User: How can a nanobody grip a row of strands where greasy side chains sit among charged and polar ones? The target is a polymer-forming cytoskeletal protein from a Deltaproteobacteria bacterium.

Target: MRFWKKNSHSNHGATSVIDHGCDAQGRLSFVGTVAMNGKFQGEVFSADTLYLGAHGEIEAEVRVTVGIISGEVKGNITGGERIELSRTARIFGNIVTPVLVLEEGAVFDGQCKTSRQNGGESE

Starting nanobody: QVQLQESGGGLVQAGGSLRLSCAASAANFSDYLMGWYRQAPGKERAAAAAAESEDRTVAADSVKGRFTISRDNAKNTVYLQMNSLKPEDTAVYYCAAFDFGDHPGHYWGQGTQVTVSS

Modelled complex:
Amino acid sequence: MRFWKKNSHSNHGATSVIDHGCDAQGRLSFVGTVAMNGKFQGEVFSADTLYLGAHGEIEAEVRVTVGIISGEVKGNITGGERIELSRTARIFGNIVTPVLVLEEGAVFDGQCKTSRQNGGESE
Amino acid sequence: QVQLQESGGGLVQAGGSLRLSCAASAANFSDYLMGWYRQAPGKERAAAAAAESEDRTVAADSVKGRFTISRDNAKNTVYLQMNSLKPEDTAVYYCAAFDFGDHPGHYWGQGTQVTVSS
């Protein structure tokens, strides 16, 4: 099953997409900064930032540019720039990202590879 | 290594349309998530639209229904069709490519200016 949700416009913060009490499955793609606090199974893609709240539970392949994770992920996470695991995070799977920030208290059961692709960024 | 070249920007009146193009020099172009970002004066750069594949795309709520991203993997090209343009769409528009493989990374074009006059 595919699941599509409109990203809400936000000037100053994250927009909630899957709230506490929701249980969904499929493929979720978004742009902009988005927060998830419910249950989701499948795949998550974003060219931008995902906040996974402390009550969020994702069983998915996660590919985002920045991931700020306070909830549970069962599956692999690829971060294009940075993955941050807050003290309540519970990760069961592998992480590939140039930068991993791990706060005291986070649970990470898997392998982490931190590498940056050879090539220039013009800025 | 990926190089991106944007084209199609310019000056347009409110209500008008523009089509941006981005040519990519990349092996395995179809493996990249492609996106269009924009940076308005005094604002942070923000995503307008992204394409995971020719069939899977997403747009920001602020442009949904007006902007359409598409990609042609055979031509290593991504497009942004911008309709019903508003003055608040004025920004530098950047093409971006995102590699989520074994060596994650981002590639950016130089940007193209879009100016929407009242």

Reply: It has to cover nonpolar surface while giving buried polar groups partners to replace water. All structures and binding changes here are computed by a model, not measured. Numbering runs sequentially along each chain, without an antibody scheme.

User: What does F100N do in the binder's CDR3?

Reply: F100 lies against target R63, V64 and T78. With the swap, predicted binding is much stronger, and this mutant becomes the best design so far. N100 hydrogen-bonds to R63 and the pose shifts: binder Y37 gains a hydrogen bond to target T65, while binder E52 loses its salt bridge to target R27. The benefit may come from this repositioning as a whole.

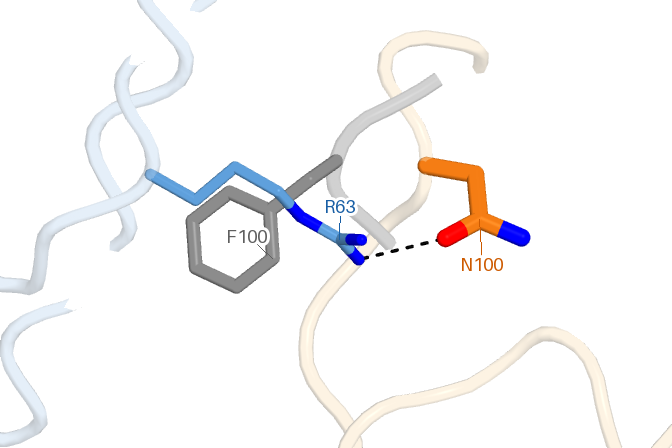
F100N beside target R63, with the old side chain in gray laid onto the new pose, the new one orange and the target blue. These views use one predicted model apiece and draw its polar contacts as dashes; the discussion ignores those that don't recur across predictions.

User: What about adding G101R and G105V?

Reply: G101 grazes target T78 and V96, and G105 grazes target G79, G80 and P98. The mutant is far less likely to bind, by the model, and has no reliable pose. The loop may need glycine's smallness or flexibility at either position.

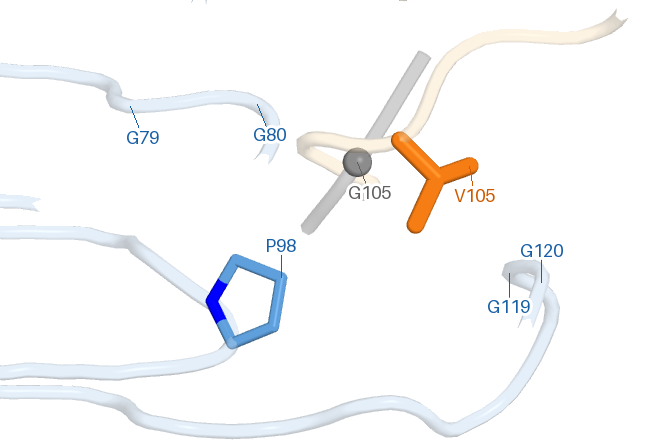
G105V near target G79, G80 and P98.

User: And D102E with H103F?

Reply: D102 makes a backbone hydrogen bond to target K113, and H103 brushes target V96. The modelled interface deteriorates sharply. E102 keeps that bond and F103 makes one to target Q117, but the pose shifts, possibly at a cost, as contacts with target S29, F45 and D48 are lost.

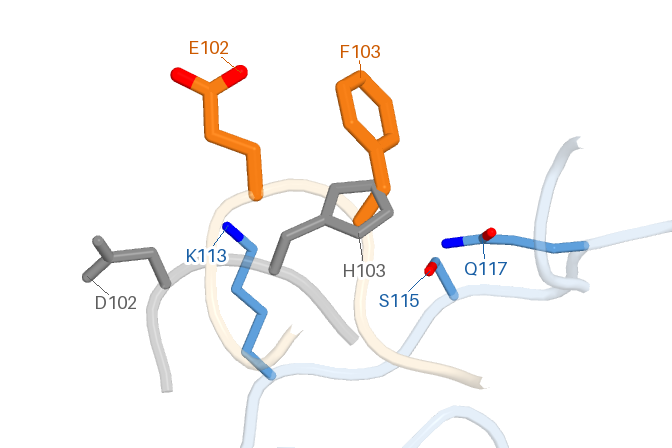
D102E and H103F with target K113, S115 and Q117.

User: How do F98H, N100F and H103F fare together?

Reply: Binder F98 rests on target F45 and A47, N100 bonds to target R63, and H103 skims target V96. The set is predicted to be very damaging. No dependable pose emerges, so contacts cannot explain why.

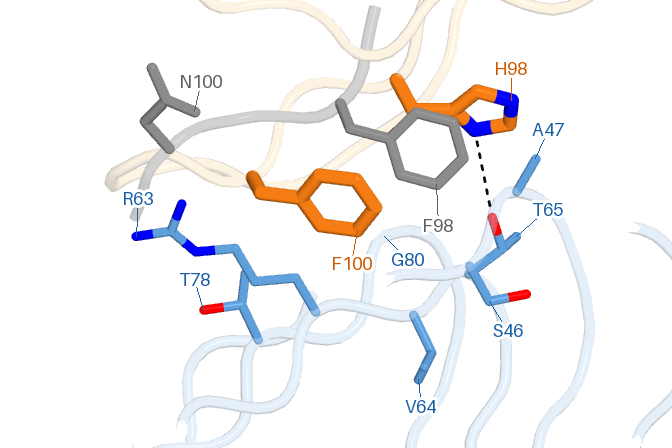
F98H and N100F near target A47, R63, V64 and T78.

User: Suppose H103F is paired with H106I?

Reply: H103 is only just in reach of target V96, whereas H106 packs against and hydrogen-bonds to target T65 and G80. Predicted binding is much weaker. F103 finds no steady partner and I106 only leans on G80, so the lost hydrogen bonds may matter.

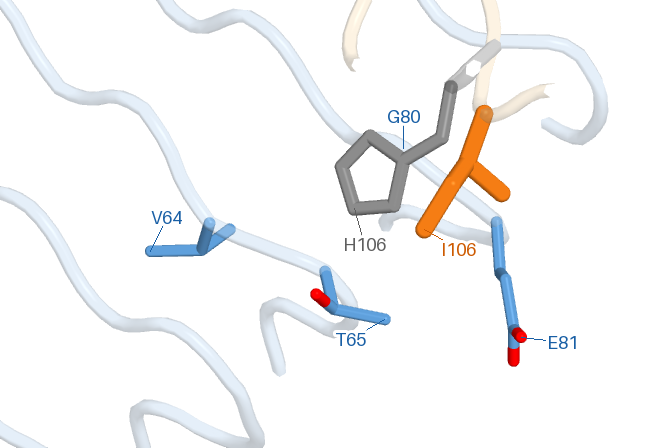
H106I among target V64, T65, G80 and E81.

User: And H106I alone?

Reply: This isolates the histidine bonded to target T65 and G80. The swap is predicted to impair binding greatly. I106 touches both, plus target E81, but without hydrogen bonds, and binder E52 and F98 leave target F45. In this background, histidine probably helps hold the pose.

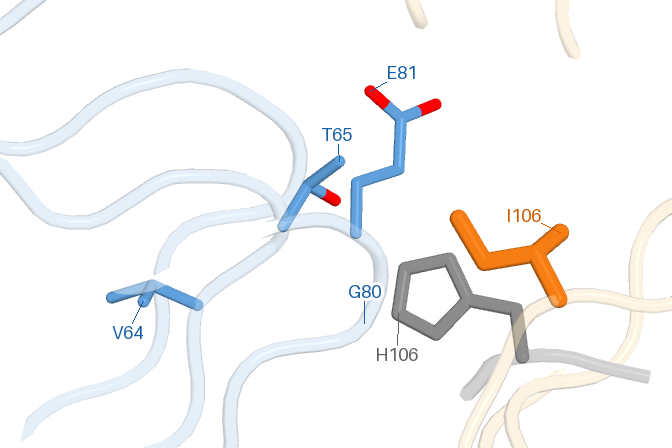
H106I alone, with target T65, G80 and E81.

User: What about D102E alone?

Reply: D102 has its backbone bond to target K113. By the model, the mutant is much less likely to bind. Its pose is uncertain, leaving the cost of one extra methylene unexplained.

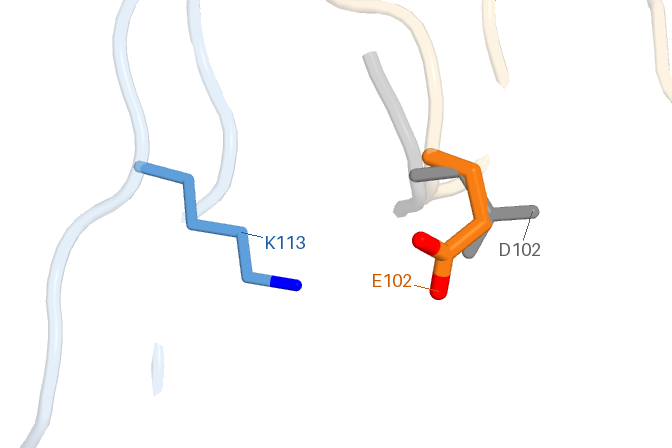
D102E near target K113.

User: What happens with L33P and H103F?

Reply: L33, in CDR1, contacts target F45 and R63, and H103 grazes target V96. The modelled interface improves, and both swaps join F100N in the best design so far. P33 and F103 keep the same partners, so contacts offer no explanation. Proline might stiffen CDR1 usefully, but neither swap is tested alone.

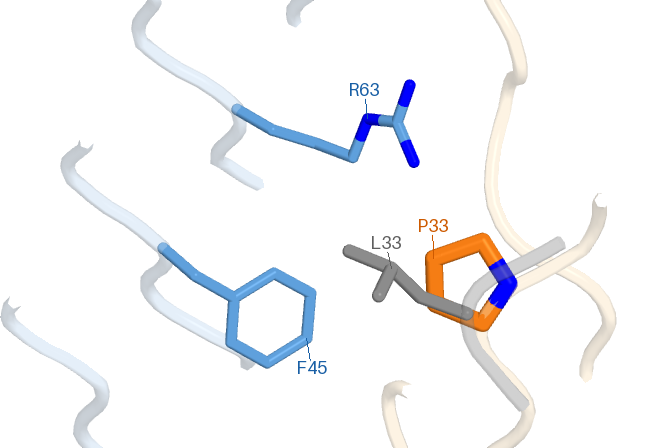
L33P beside target F45 and R63.

User: How about V58W in CDR2?

Reply: V58 sits against target S29 and V31. Predicted binding becomes far weaker, although W58 keeps both, reaches target F45 and hydrogen-bonds to the S29 backbone. The contacts don't account for this; the large ring may be hard to accommodate.

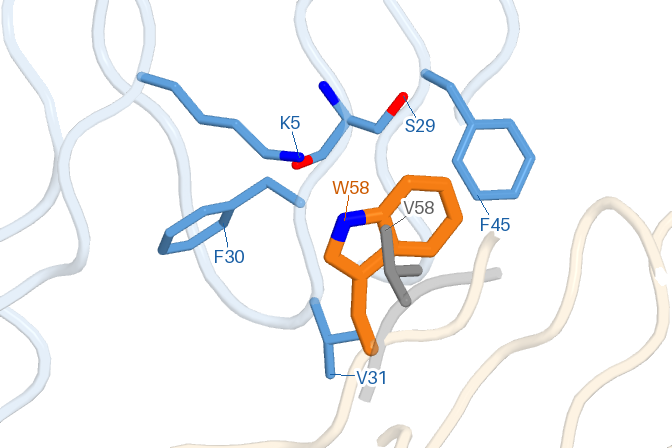
V58W with target S29, F30, V31 and F45.

User: What do A59L, N100F and H106I do together?

Reply: A59, in CDR2, brushes target V31, N100 now only grazes target R63, and H106 bonds to target T65 and G80. The combination is predicted to be advantageous, and all three swaps are carried forward. L59 still just brushes V31, F100 covers target F45, R63, V64 and T78, and I106 meets target T65, G80 and E81. The pose shifts, bringing binder F103 onto target K113 and binder P104 onto T78. Broader packing may offset the lost polar bonds. Earlier single swaps favored N100 and H106, so context evidently matters.

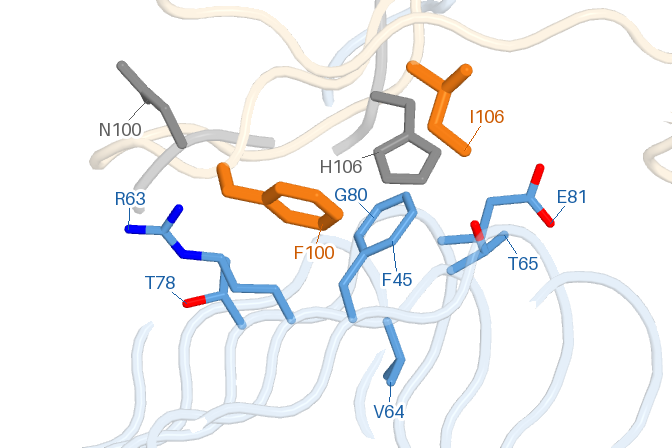
N100F and H106I with target F45, R63, V64, T65, T78, G80 and E81.

User: How does D102E behave in this background?

Reply: D102 still makes its backbone bond to target K113. Here the swap is predicted to be tolerated, with little change, and D102 stays. E102 keeps the bond and adds a salt bridge to K113, perhaps worth little because water competes for both charges.

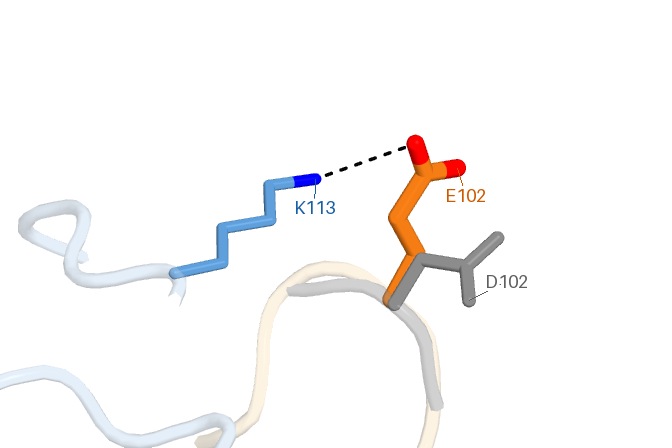
D102E beside target K113.

User: And F100I, G101V and P104D?

Reply: F100 covers the patch around target V64, while G101 grazes target T78 and V96 and P104 presses on them. The modelled interface deteriorates badly, and no pose is trustworthy. Losing both rings and putting a charge near valine could each contribute, as could losing glycine.

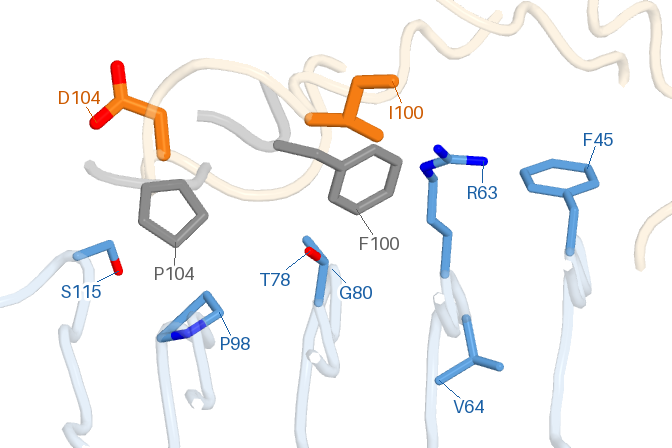
F100I and P104D near target F45, R63, V64 and T78.

User: What of F103M, P104N and Y107R?

Reply: F103 lies on target K113 and S115, P104 lies on target T78 and V96, and Y107 has no steady partner. These swaps are predicted to impair binding severely. M103 keeps and extends the packing, but N104 leaves its patch, R107 finds nothing, and binder D102 loses its K113 bond. Proline may have been shaping the loop.

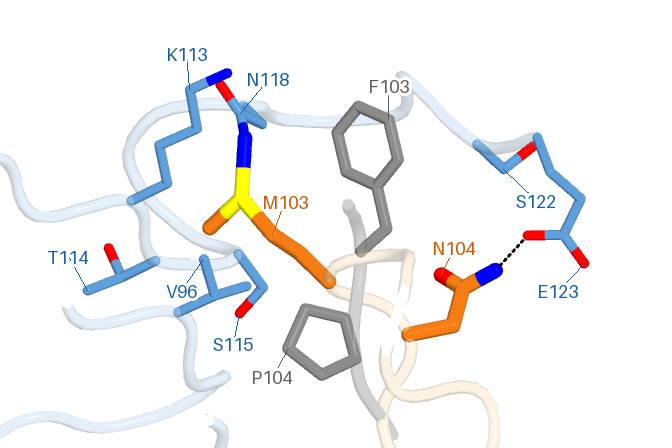
F103M and P104N with target V96, K113, S115 and S122.

User: How about D99E, F100L and P104D?

Reply: D99 has no lasting contact, while F100 and P104 cover the target from F45 across to V96. The model makes this mutant far less likely to bind. With no reliable pose, lost packing is only a plausible guess.

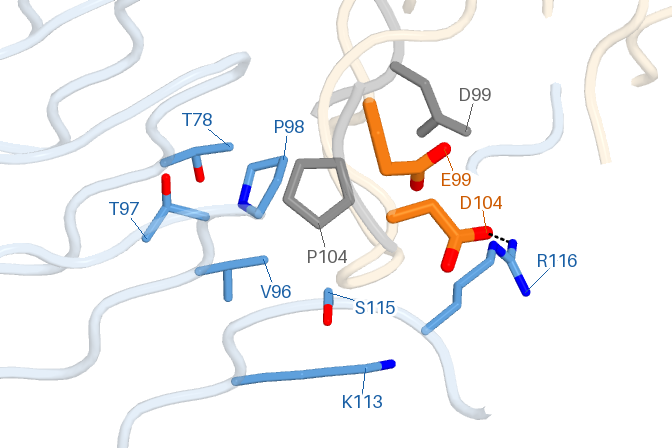
D99E and P104D near target T78, V96, P98 and K113.

User: And G101T, D102K and P104L?

Reply: G101 and P104 face target T78 and V96, and D102 bonds to target K113. Predicted binding is much weaker. L104 spreads over V96 and its neighbors but leaves T78, T101 has no steady contact, K102 merely grazes K113, and binder F100 loses target V64. Repulsion between the lysines or a reshaped loop could be responsible.

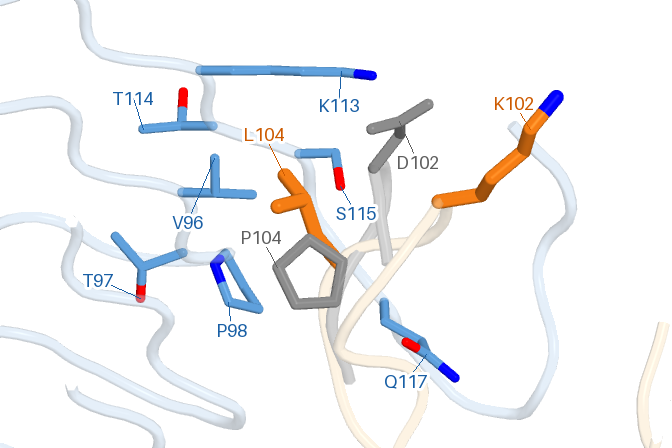
D102K and P104L with target V96, P98, K113 and S115.

User: What comes of G101E, F103Y and I106F?

Reply: G101 skims target T78 and V96, F103 contacts target K113 and S115, and I106 contacts target T65, G80 and E81. The trio is predicted to be highly damaging. E101 lacks a steady partner, Y103 moves to target N118, and F106 keeps only T65. The bulkier residues may displace the loop, since binder D102 also loses its backbone bond.

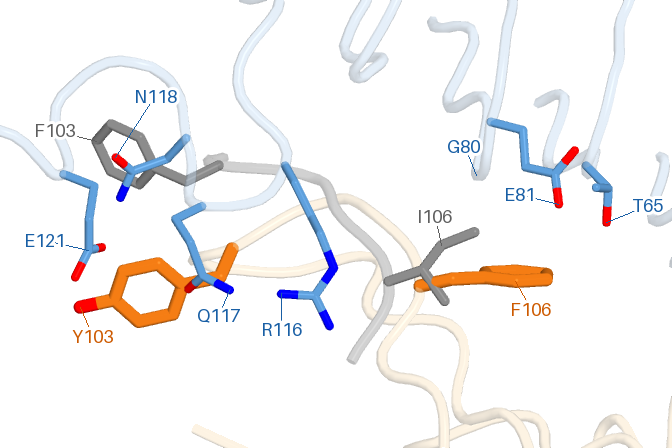
F103Y and I106F with target T65, G80, E81 and N118.

User: What does R56N do in CDR2?

Reply: R56 lies against the like-charged target R27 and hydrogen-bonds to target S29. Predicted binding is about the same, so R56 stays. N56 keeps the S29 bond, and relief from repulsion may balance the lost packing.

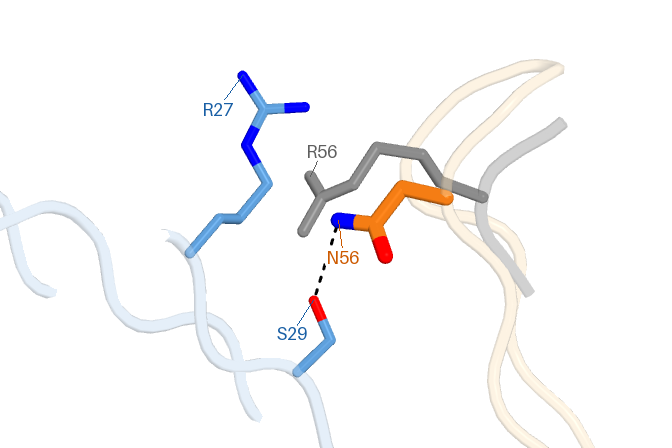
R56N beside target R27 and S29.

User: And R56Q with F98V and D99L?

Reply: R56 touches target R27 and S29, binder F98 rests on target F45 and A47, and D99 has no steady partner. The modelled interface deteriorates greatly. Q56 hydrogen-bonds to R27, but V98 and L99 make only glancing contact around target G80, and binder F103 and I106 lose packing. Removing the F98 ring is a likely contributor, though it is not isolated.

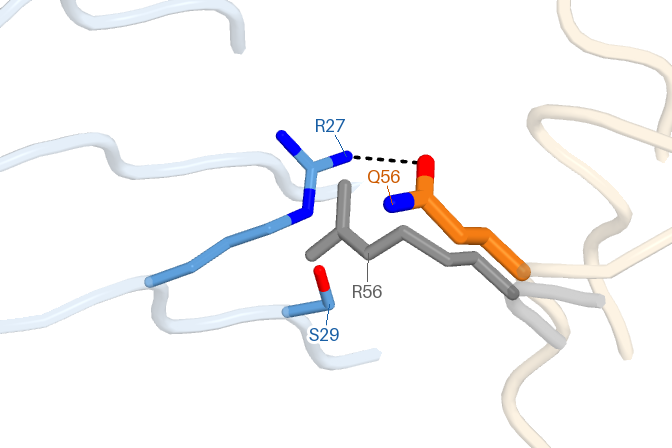
R56Q beside target R27 and S29.

User: Which design is best overall?

Reply: It carries L33P, A59L, H103F and H106I, with F100 restored. Its predicted binding is much stronger than the starting nanobody's, and its interface is modelled with confidence.

Final nanobody: QVQLQESGGGLVQAGGSLRLSCAASAANFSDYPMGWYRQAPGKERAAAAAAESEDRTVLADSVKGRFTISRDNAKNTVYLQMNSLKPEDTAVYYCAAFDFGDFPGIYWGQGTQVTVSS

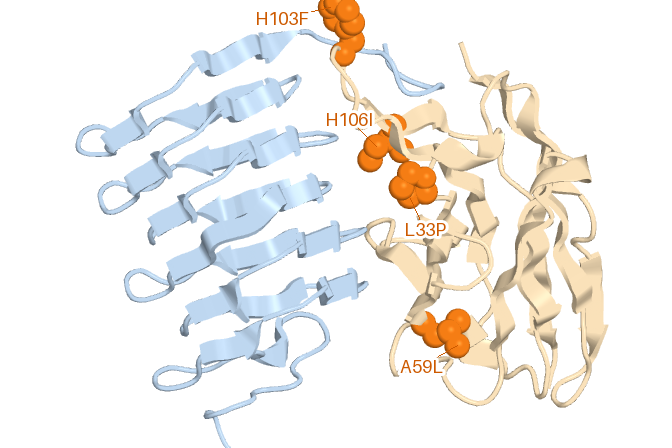
The final complex, with the target pale blue, the binder pale orange and side chains that differ from the start as orange spheres.

User: So what does this target want from a binder?

Reply: The predictions favor a largely nonpolar CDR3 across the strands: aromatic F98 on target F45 and A47, F100 on target F45, R63, V64 and T78, F103 on target K113 and S115, compact P104 on target T78 and V96, and I106 around target T65. Positions 100 and 106 are best judged in combination, since polar residues suit them in another pose.

Binder P33 also meets target F45, and hydrogen bonds run from binder Y37 to the target A47 backbone, from binder E52 and R56 to target S29, and from binder D102 to target K113. Position 56 accepts a neutral asparagine, while glutamate at 102 is at best tolerated.

The predictions disfavor tryptophan at 58 and every mutant replacing binder F98, G101, P104 or G105, though those four change only alongside other swaps. They appear to reward keeping CDR3 seated more than adding bulk or extra contacts.